Editing a nanobody against bleomycin resistance protein

The target is bleomycin resistance protein from Actinomycetes: MDEEAIPVLRVADAAAAVRWYARLGFAAQWEHRFEPGLPAFVEVARGRVRLFLSEHAGDARPDTLVYLRVTDVDAVAAEFGVRVGEVPWAREVELRDPDGNRLRVGTPSG

The starting nanobody, numbered sequentially rather than by an antibody scheme: EVQLVESGGGLVKPGGSLRLSCAASGFKGRFIGEAWFRQAPGKEREFVSAIWITASAYYADSVKGRFTISRDNAKNSLYLQMNSLRAEDTAVYYCARDGKTKNTQTGTNVAYWGQGTLVTVSS

All structures and outcomes here are computed predictions, and none has been checked by experiment.

Does R30S+D98V+K102R+T108V leave predicted binding unchanged? In the binder's CDR3, D98 hydrogen-bonds to target H32, while K102 and T108 only graze the target. R30, in CDR1, has no lasting contact.

Prediction: No, binding goes down, and the start remains the running best. V98 lies against target H32 and F34 without the hydrogen bond, and the other new side chains add little. Binder W52 also loses target P39, A40 and H56, which may explain the decline.

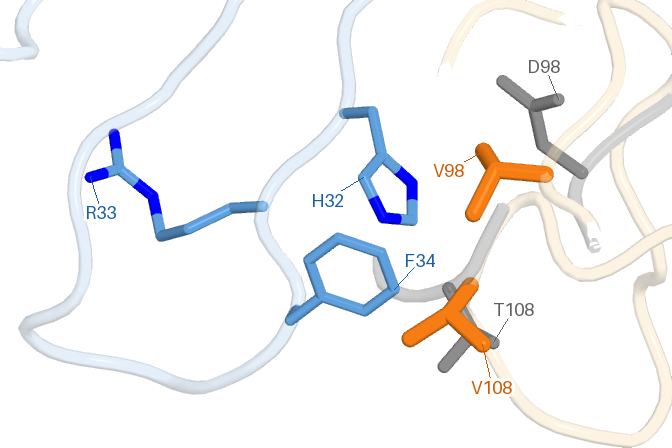
T108V+D98V near target H32, R33 and F34, with the old binder laid onto the new pose, old side chains gray, new ones orange and target residues blue. Each close-up shows one of several predicted models, with close polar atoms joined by dashes; only those that persist from model to model count as bonds in the text.

Could A35I+W52I give the binder a tighter predicted hold? A35, in CDR1, touches target F34, and W52, in CDR2, spans target P39, A40, F41 and H56.

Prediction: No, a looser hold. I35 keeps target F34, and I52 meets F34, F41 and H56 but misses P39 and A40. Binder A57 loses its backbone hydrogen bond to target H56. Isoleucine may cover this patch less well than a broad ring, though neither edit is tested alone.

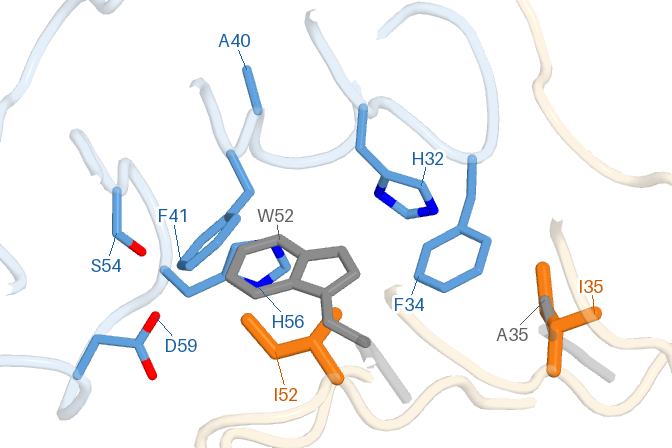
W52I+A35I beside target F34, F41 and H56.

How does E34D+W52D affect modelled affinity? Binder E34, in CDR1, only brushes target F34, whereas W52 covers the patch around target F41.

Prediction: Affinity decreases sharply. No reliable bound arrangement emerges, so there are no new contacts to read. A likely cause is the short, charged aspartate at 52, which would be costly to bury among aromatic rings.

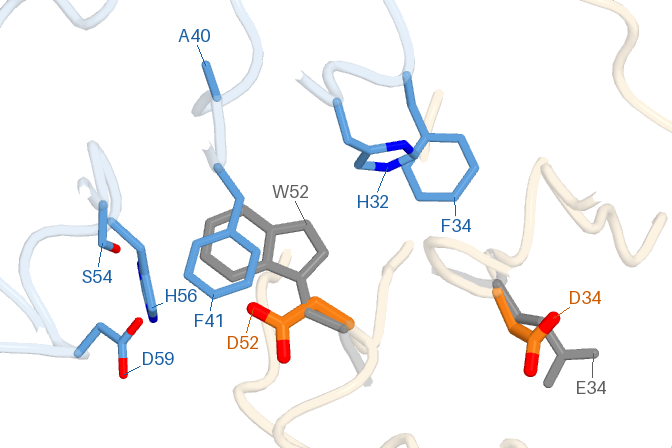
W52D+E34D laid onto the earlier design's pose, near target F34, F41 and D59.

Does G33A+E34P+S56R+Y58F leave computed binding unchanged? Binder G33 and E34 skim target F34. In CDR2, S56 hydrogen-bonds to target D59, and Y58 rests against target L38, P39 and H56.

Prediction: No, binding goes far down, and the binder cannot be placed with confidence. Replacing a flexible glycine and putting proline next to it may distort CDR1, or arginine may crowd position 56.

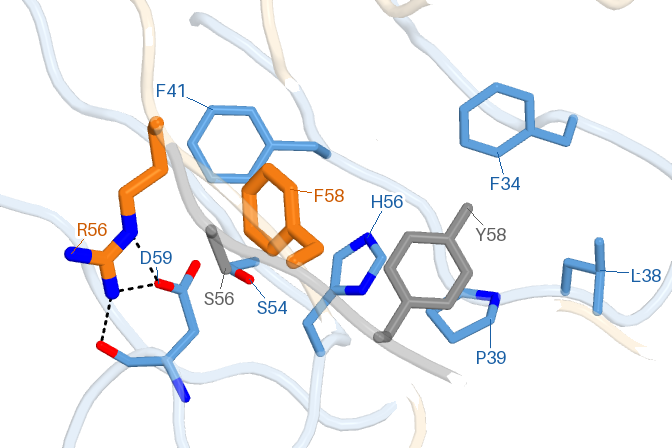
Y58F+S56R with target L38, P39, H56 and D59.

Could W52N+S56H tighten the modelled hold? Both edits fall in CDR2, where W52 lies over target P39, A40, F41 and H56, and S56 bonds to target D59.

Prediction: No, the hold loosens. N52 touches target H56 and hydrogen-bonds to D59, while the new histidine bonds to the backbone of target G58. These polar gains apparently fail to repay the loss of the tryptophan's broad contact and of binder A57's backbone hydrogen bond.

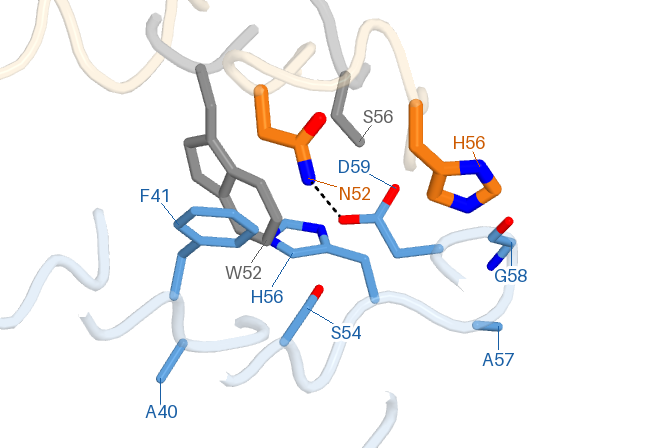
W52N+S56H near target H56, G58 and D59.

What does W52R+I53F+Y58F+G107L do to predicted affinity? Binder W52 and Y58 both touch target P39 and H56. I53 only grazes target W30, and G107, in CDR3, skims target R33, F34 and P36.

Prediction: Affinity increases, and this mutant becomes the running best. R52 hydrogen-bonds to the side chain of target H32 and the backbones of H32 and P39, while lying against F34 and F41. F53 meets target F41 and F52, F58 touches target F34, P39 and H56, and L107 hardly engages. Arginine plausibly suits the site because it can lie along rings while donating hydrogen bonds, and F53 adds aromatic contact, but the credit cannot be divided.

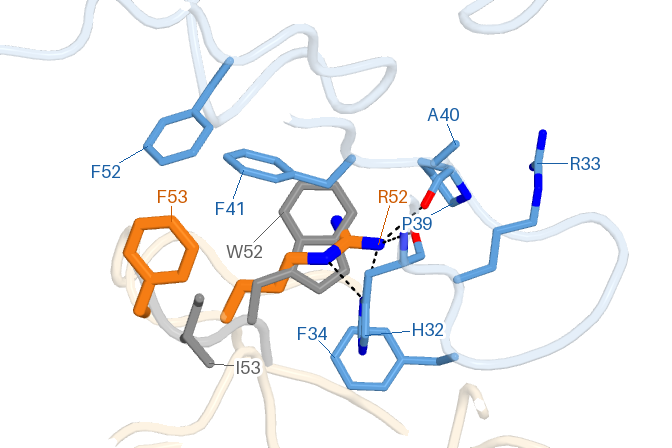
W52R+I53F among target H32, F34, P39, F41 and F52.

Does A35Y+R52I+Q105T leave expected binding unchanged? Binder A35 touches target F34, R52 bonds to target H32 and P39, and Q105, in CDR3, brushes target A28.

Prediction: No, binding drops steeply, with no dependable model of the complex. Isoleucine cannot supply arginine's side-chain hydrogen bonds, and tyrosine may be too large for position 35.

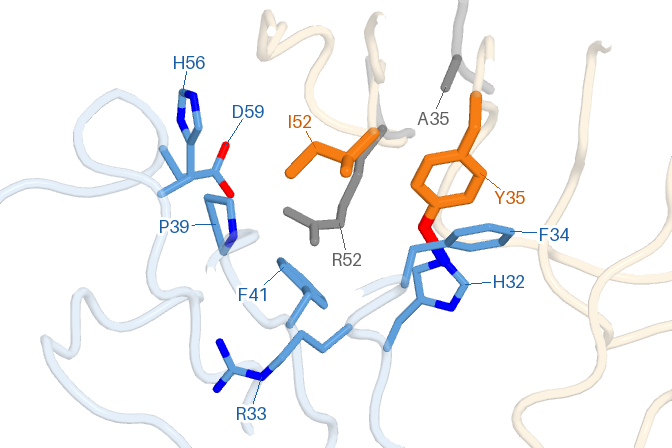
R52I+A35Y near target H32, F34 and F41.

Could A35Y+T54N+N109T strengthen the predicted hold? Binder A35 sits against target F34. T54, in CDR2, touches target F41 and hydrogen-bonds to D59, while N109, in CDR3, bonds to the backbone of target R33.

Prediction: No, a much looser hold. Y35 and N54 keep those partners, but T109 has no stable contact. Binder R52 gains a salt bridge to target D59 and loses its bond to P39. Both mutants containing A35Y fare badly, which suggests that bulk here disturbs the fit, although the lost bond at 109 may contribute.

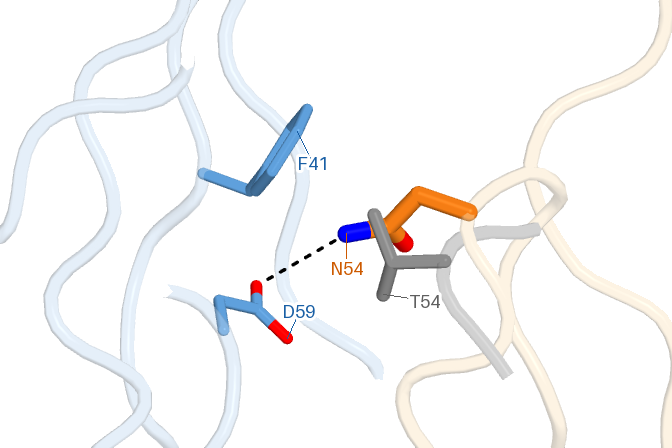
T54N beside target F41 and D59.

How does T54W+L107H change computed affinity? Binder T54 bridges target F41 and D59, while L107 only just reaches target E31.

Prediction: Affinity decreases greatly. W54 touches target W30, F41 and F52 but gives up the hydrogen bond to D59, and H107 stays peripheral. Binder F53 loses target F52, and S56 loses target G58. The large ring seems to compete with its neighbor, so a side chain can gain contacts while the interface as a whole suffers.

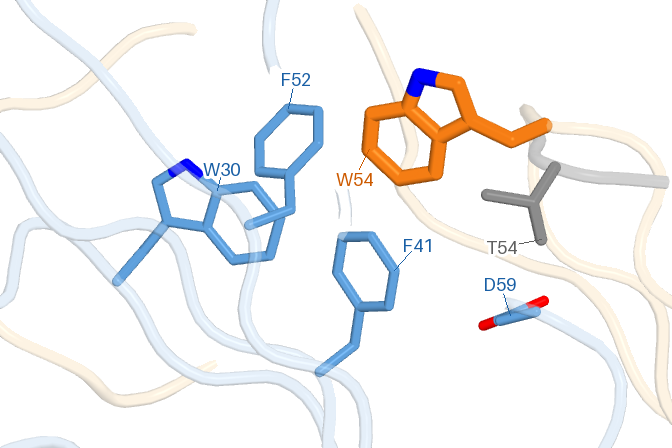
T54W with target W30, F41, F52 and D59.

Is predicted binding the same after R52D+Q105I? Binder R52 nestles among target H32, F34 and F41, and Q105 has only a glancing contact with target A28.

Prediction: No, binding goes far down, and the binder's placement is uncertain. Aspartate is the likelier culprit, since it is short and cannot donate hydrogen bonds to the target backbone as arginine does.

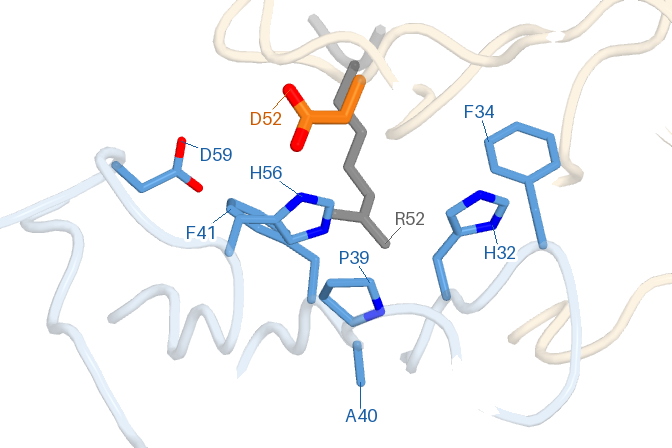
R52D near target H32, F34, P39 and F41.

Could T54A+Q105M+N109W give a tighter computed hold? Binder T54 hydrogen-bonds to target D59 and N109 to the backbone of target R33, while Q105 sits at the fringe.

Prediction: No, a far looser hold, without a convincing bound structure. Removing polar groups on separate loops may cost those bonds, and tryptophan may not fit at 109.

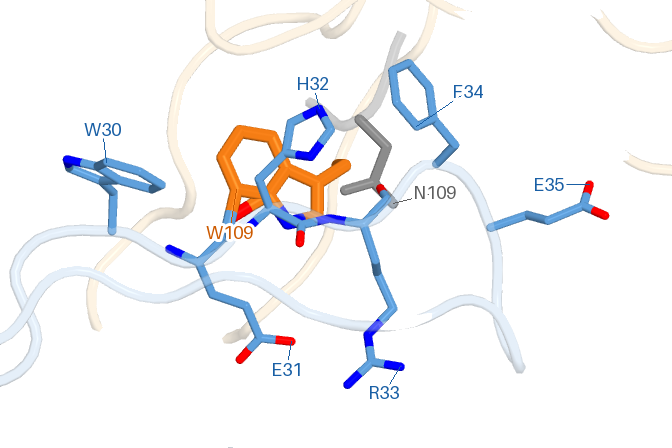
N109W beside target W30, H32 and R33.

What is the effect of D98V+K100V on modelled affinity? In the running best's CDR3, D98 touches target H32 without a hydrogen bond, and K100 has no settled partner.

Prediction: Affinity increases, and both edits are carried forward. V98 keeps target H32, and V100 reaches target W30. Binder R30 forms a salt bridge with target E43, though near the like-charged target R50, and binder R52 loses its bond to target P39. Nonpolar side chains probably suit these rings better than charges do. D98V also appeared in an earlier setback, when D98 had a hydrogen bond to lose, so its value may depend on context, or K100V may supply the gain.

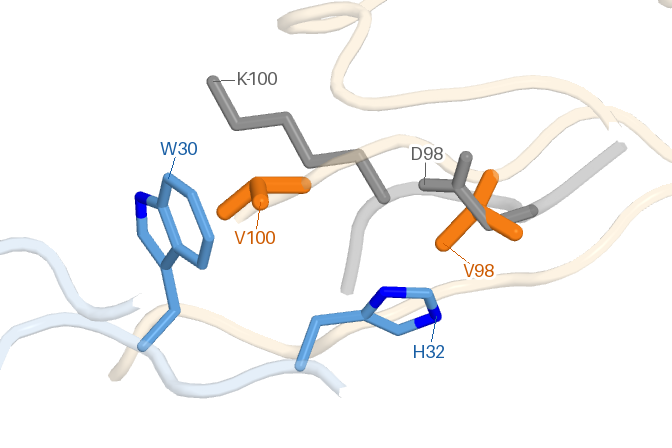
D98V+K100V with target W30 and H32.

Does I51L+S56G+F58M+L107V leave modelled binding unchanged? In CDR2, I51 grazes target F34, S56 bonds to target D59, and F58 covers target F34, L38, P39 and H56. L107 now rests against target Q29 and W30.

Prediction: No, binding falls a long way, and no trustworthy arrangement is found. Losing the serine hydroxyl while reshaping several nonpolar contacts may be too much at once, but the cause cannot be pinned down.

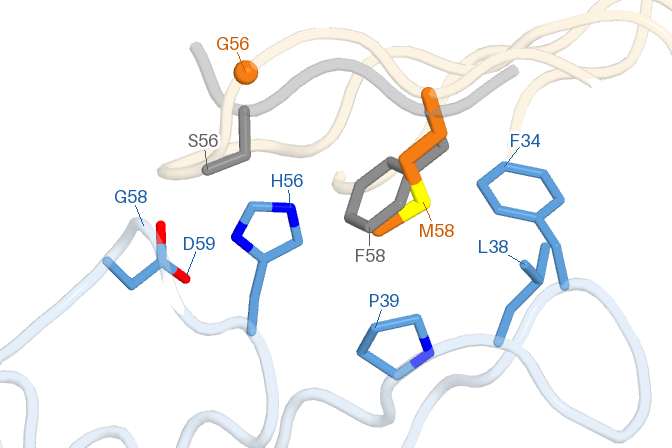
F58M+S56G near target F34, P39, H56 and D59.

Could F58L+T104G+N109P tighten the expected hold? Binder F58 spans target F34, L38, P39 and H56. In CDR3, T104 has no persistent contact, while N109 now touches target H32 and bonds to the backbone of E31.

Prediction: Yes, a tighter hold, making this the running best. L58 keeps only target P39 and H56, G104 stays free, and P109 lies against target W30 and H32. Framework F47 picks up target F34, and binder R52 gains a bond to the backbone of target H32. Proline may fit the rings and steady the loop, though its share is not isolated.

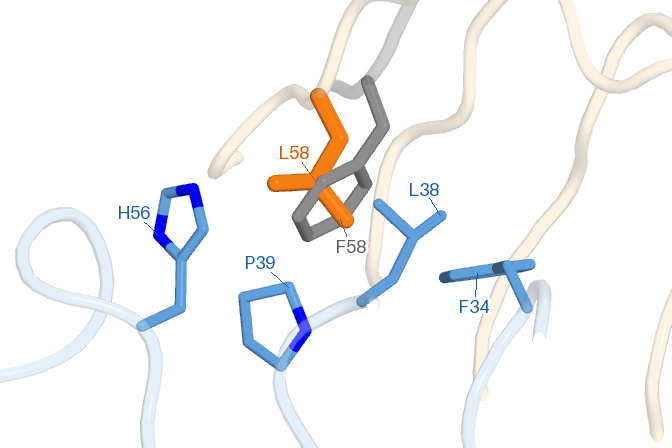
F58L beside target F34, L38, P39 and H56.

How does K28A+E34G+A111D affect predicted affinity? Binder K28, in CDR1, and A111, in CDR3, make no regular contact, and E34 only brushes target F34.

Prediction: Affinity decreases. D111 gains a hydrogen bond to target H32, while A28 and G34 add nothing. However, binder R30 loses its salt bridge to target E43, and I32 loses target H32. The CDR1 edits may loosen that loop even though they hardly touch the target.

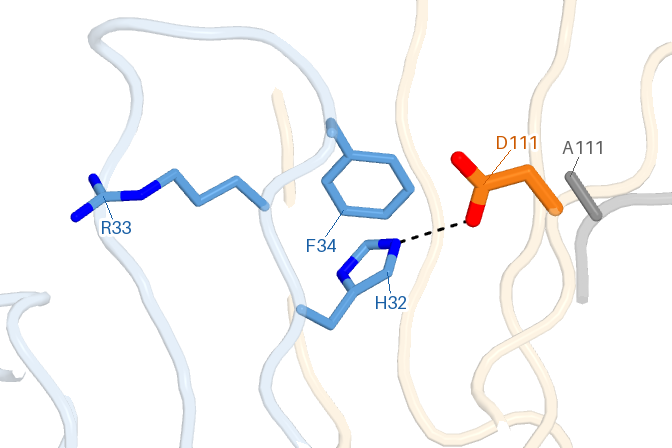
A111D near target H32, R33 and F34.

Does G33M+R52I+T54R+L58W leave computed binding unchanged? Binder G33 skims target F34, R52 bonds to target H32, T54 bonds to target D59, and L58 touches target P39 and H56.

Prediction: No, binding goes down sharply. M33 meets target H32 and F34, and W58 adds target L38. However, I52 touches target F41 and H56 without hydrogen bonds, R54 has no stable partner, and binder R30's salt bridge disappears. The extra bulk apparently cannot replace the polar anchors.

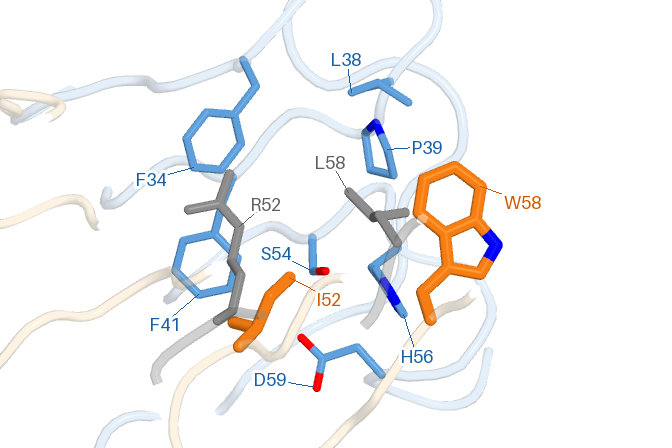
R52I+L58W with target L38, P39, F41 and H56.

Could R52D+F53W+S56Y give a tighter predicted hold? Binder R52 bonds to target H32, F53 lies against target F41 and F52, and S56 touches target G58 and bonds to D59.

Prediction: No, a much looser hold, with no well-defined complex. Every mutant with aspartate at 52 behaves this way, which points to that edit, though the larger rings may also crowd CDR2.

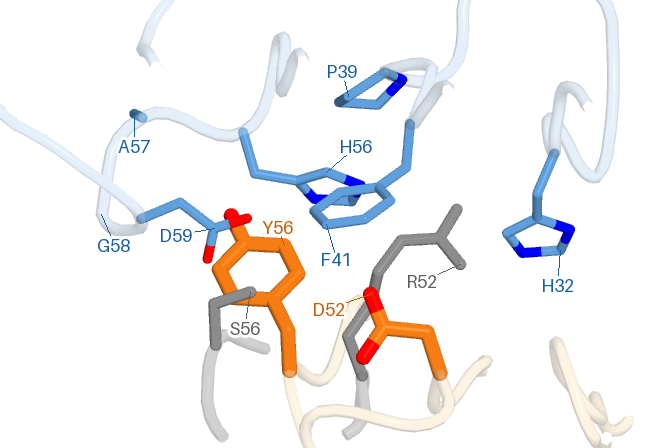
R52D+S56Y near target H32, F41, G58 and D59.

The overall best carries W52R+I53F+Y58L+D98V+K100V+T104G+G107L+N109P, has a confidently modelled interface and is predicted to bind far better than the start: EVQLVESGGGLVKPGGSLRLSCAASGFKGRFIGEAWFRQAPGKEREFVSAIRFTASALYADSVKGRFTISRDNAKNSLYLQMNSLRAEDTAVYYCARVGVTKNGQTLTPVAYWGQGTLVTVSS

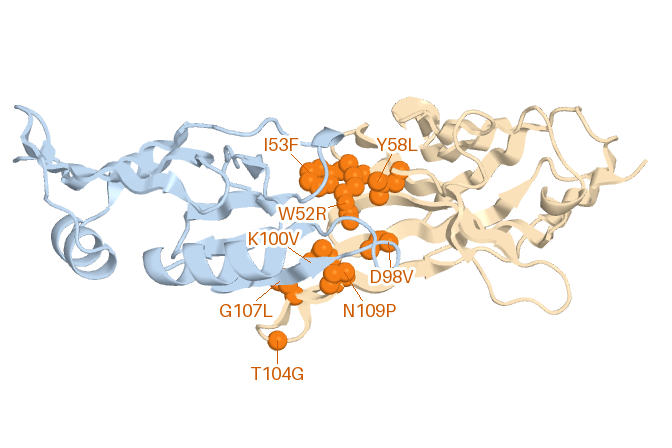
The whole final complex, with the target pale blue, the binder pale orange and side chains that differ from the start as orange spheres.

The predictions favor a binder that covers this target's exposed rings while keeping well-placed hydrogen bonds. In CDR2, that means arginine at 52 to bond with target H32 and lie along F34 and F41, and phenylalanine at 53 against target F41 and F52. Small hydroxyl side chains at 54 and 56 serve target D59, and leucine at 58 is enough for target P39 and H56.

In CDR3, they favor nonpolar V98, V100, L107 and P109 around target W30 and H32. In CDR1, they favor keeping I32 against those same rings, a small A35 against target F34, and R30 within reach of target E43.

They disfavor aspartate, asparagine or isoleucine at binder position 52, added bulk at 35 or 54, replacing S56, and changes to G33 or E34. Because every mutant combines edits, each of these preferences remains an inference.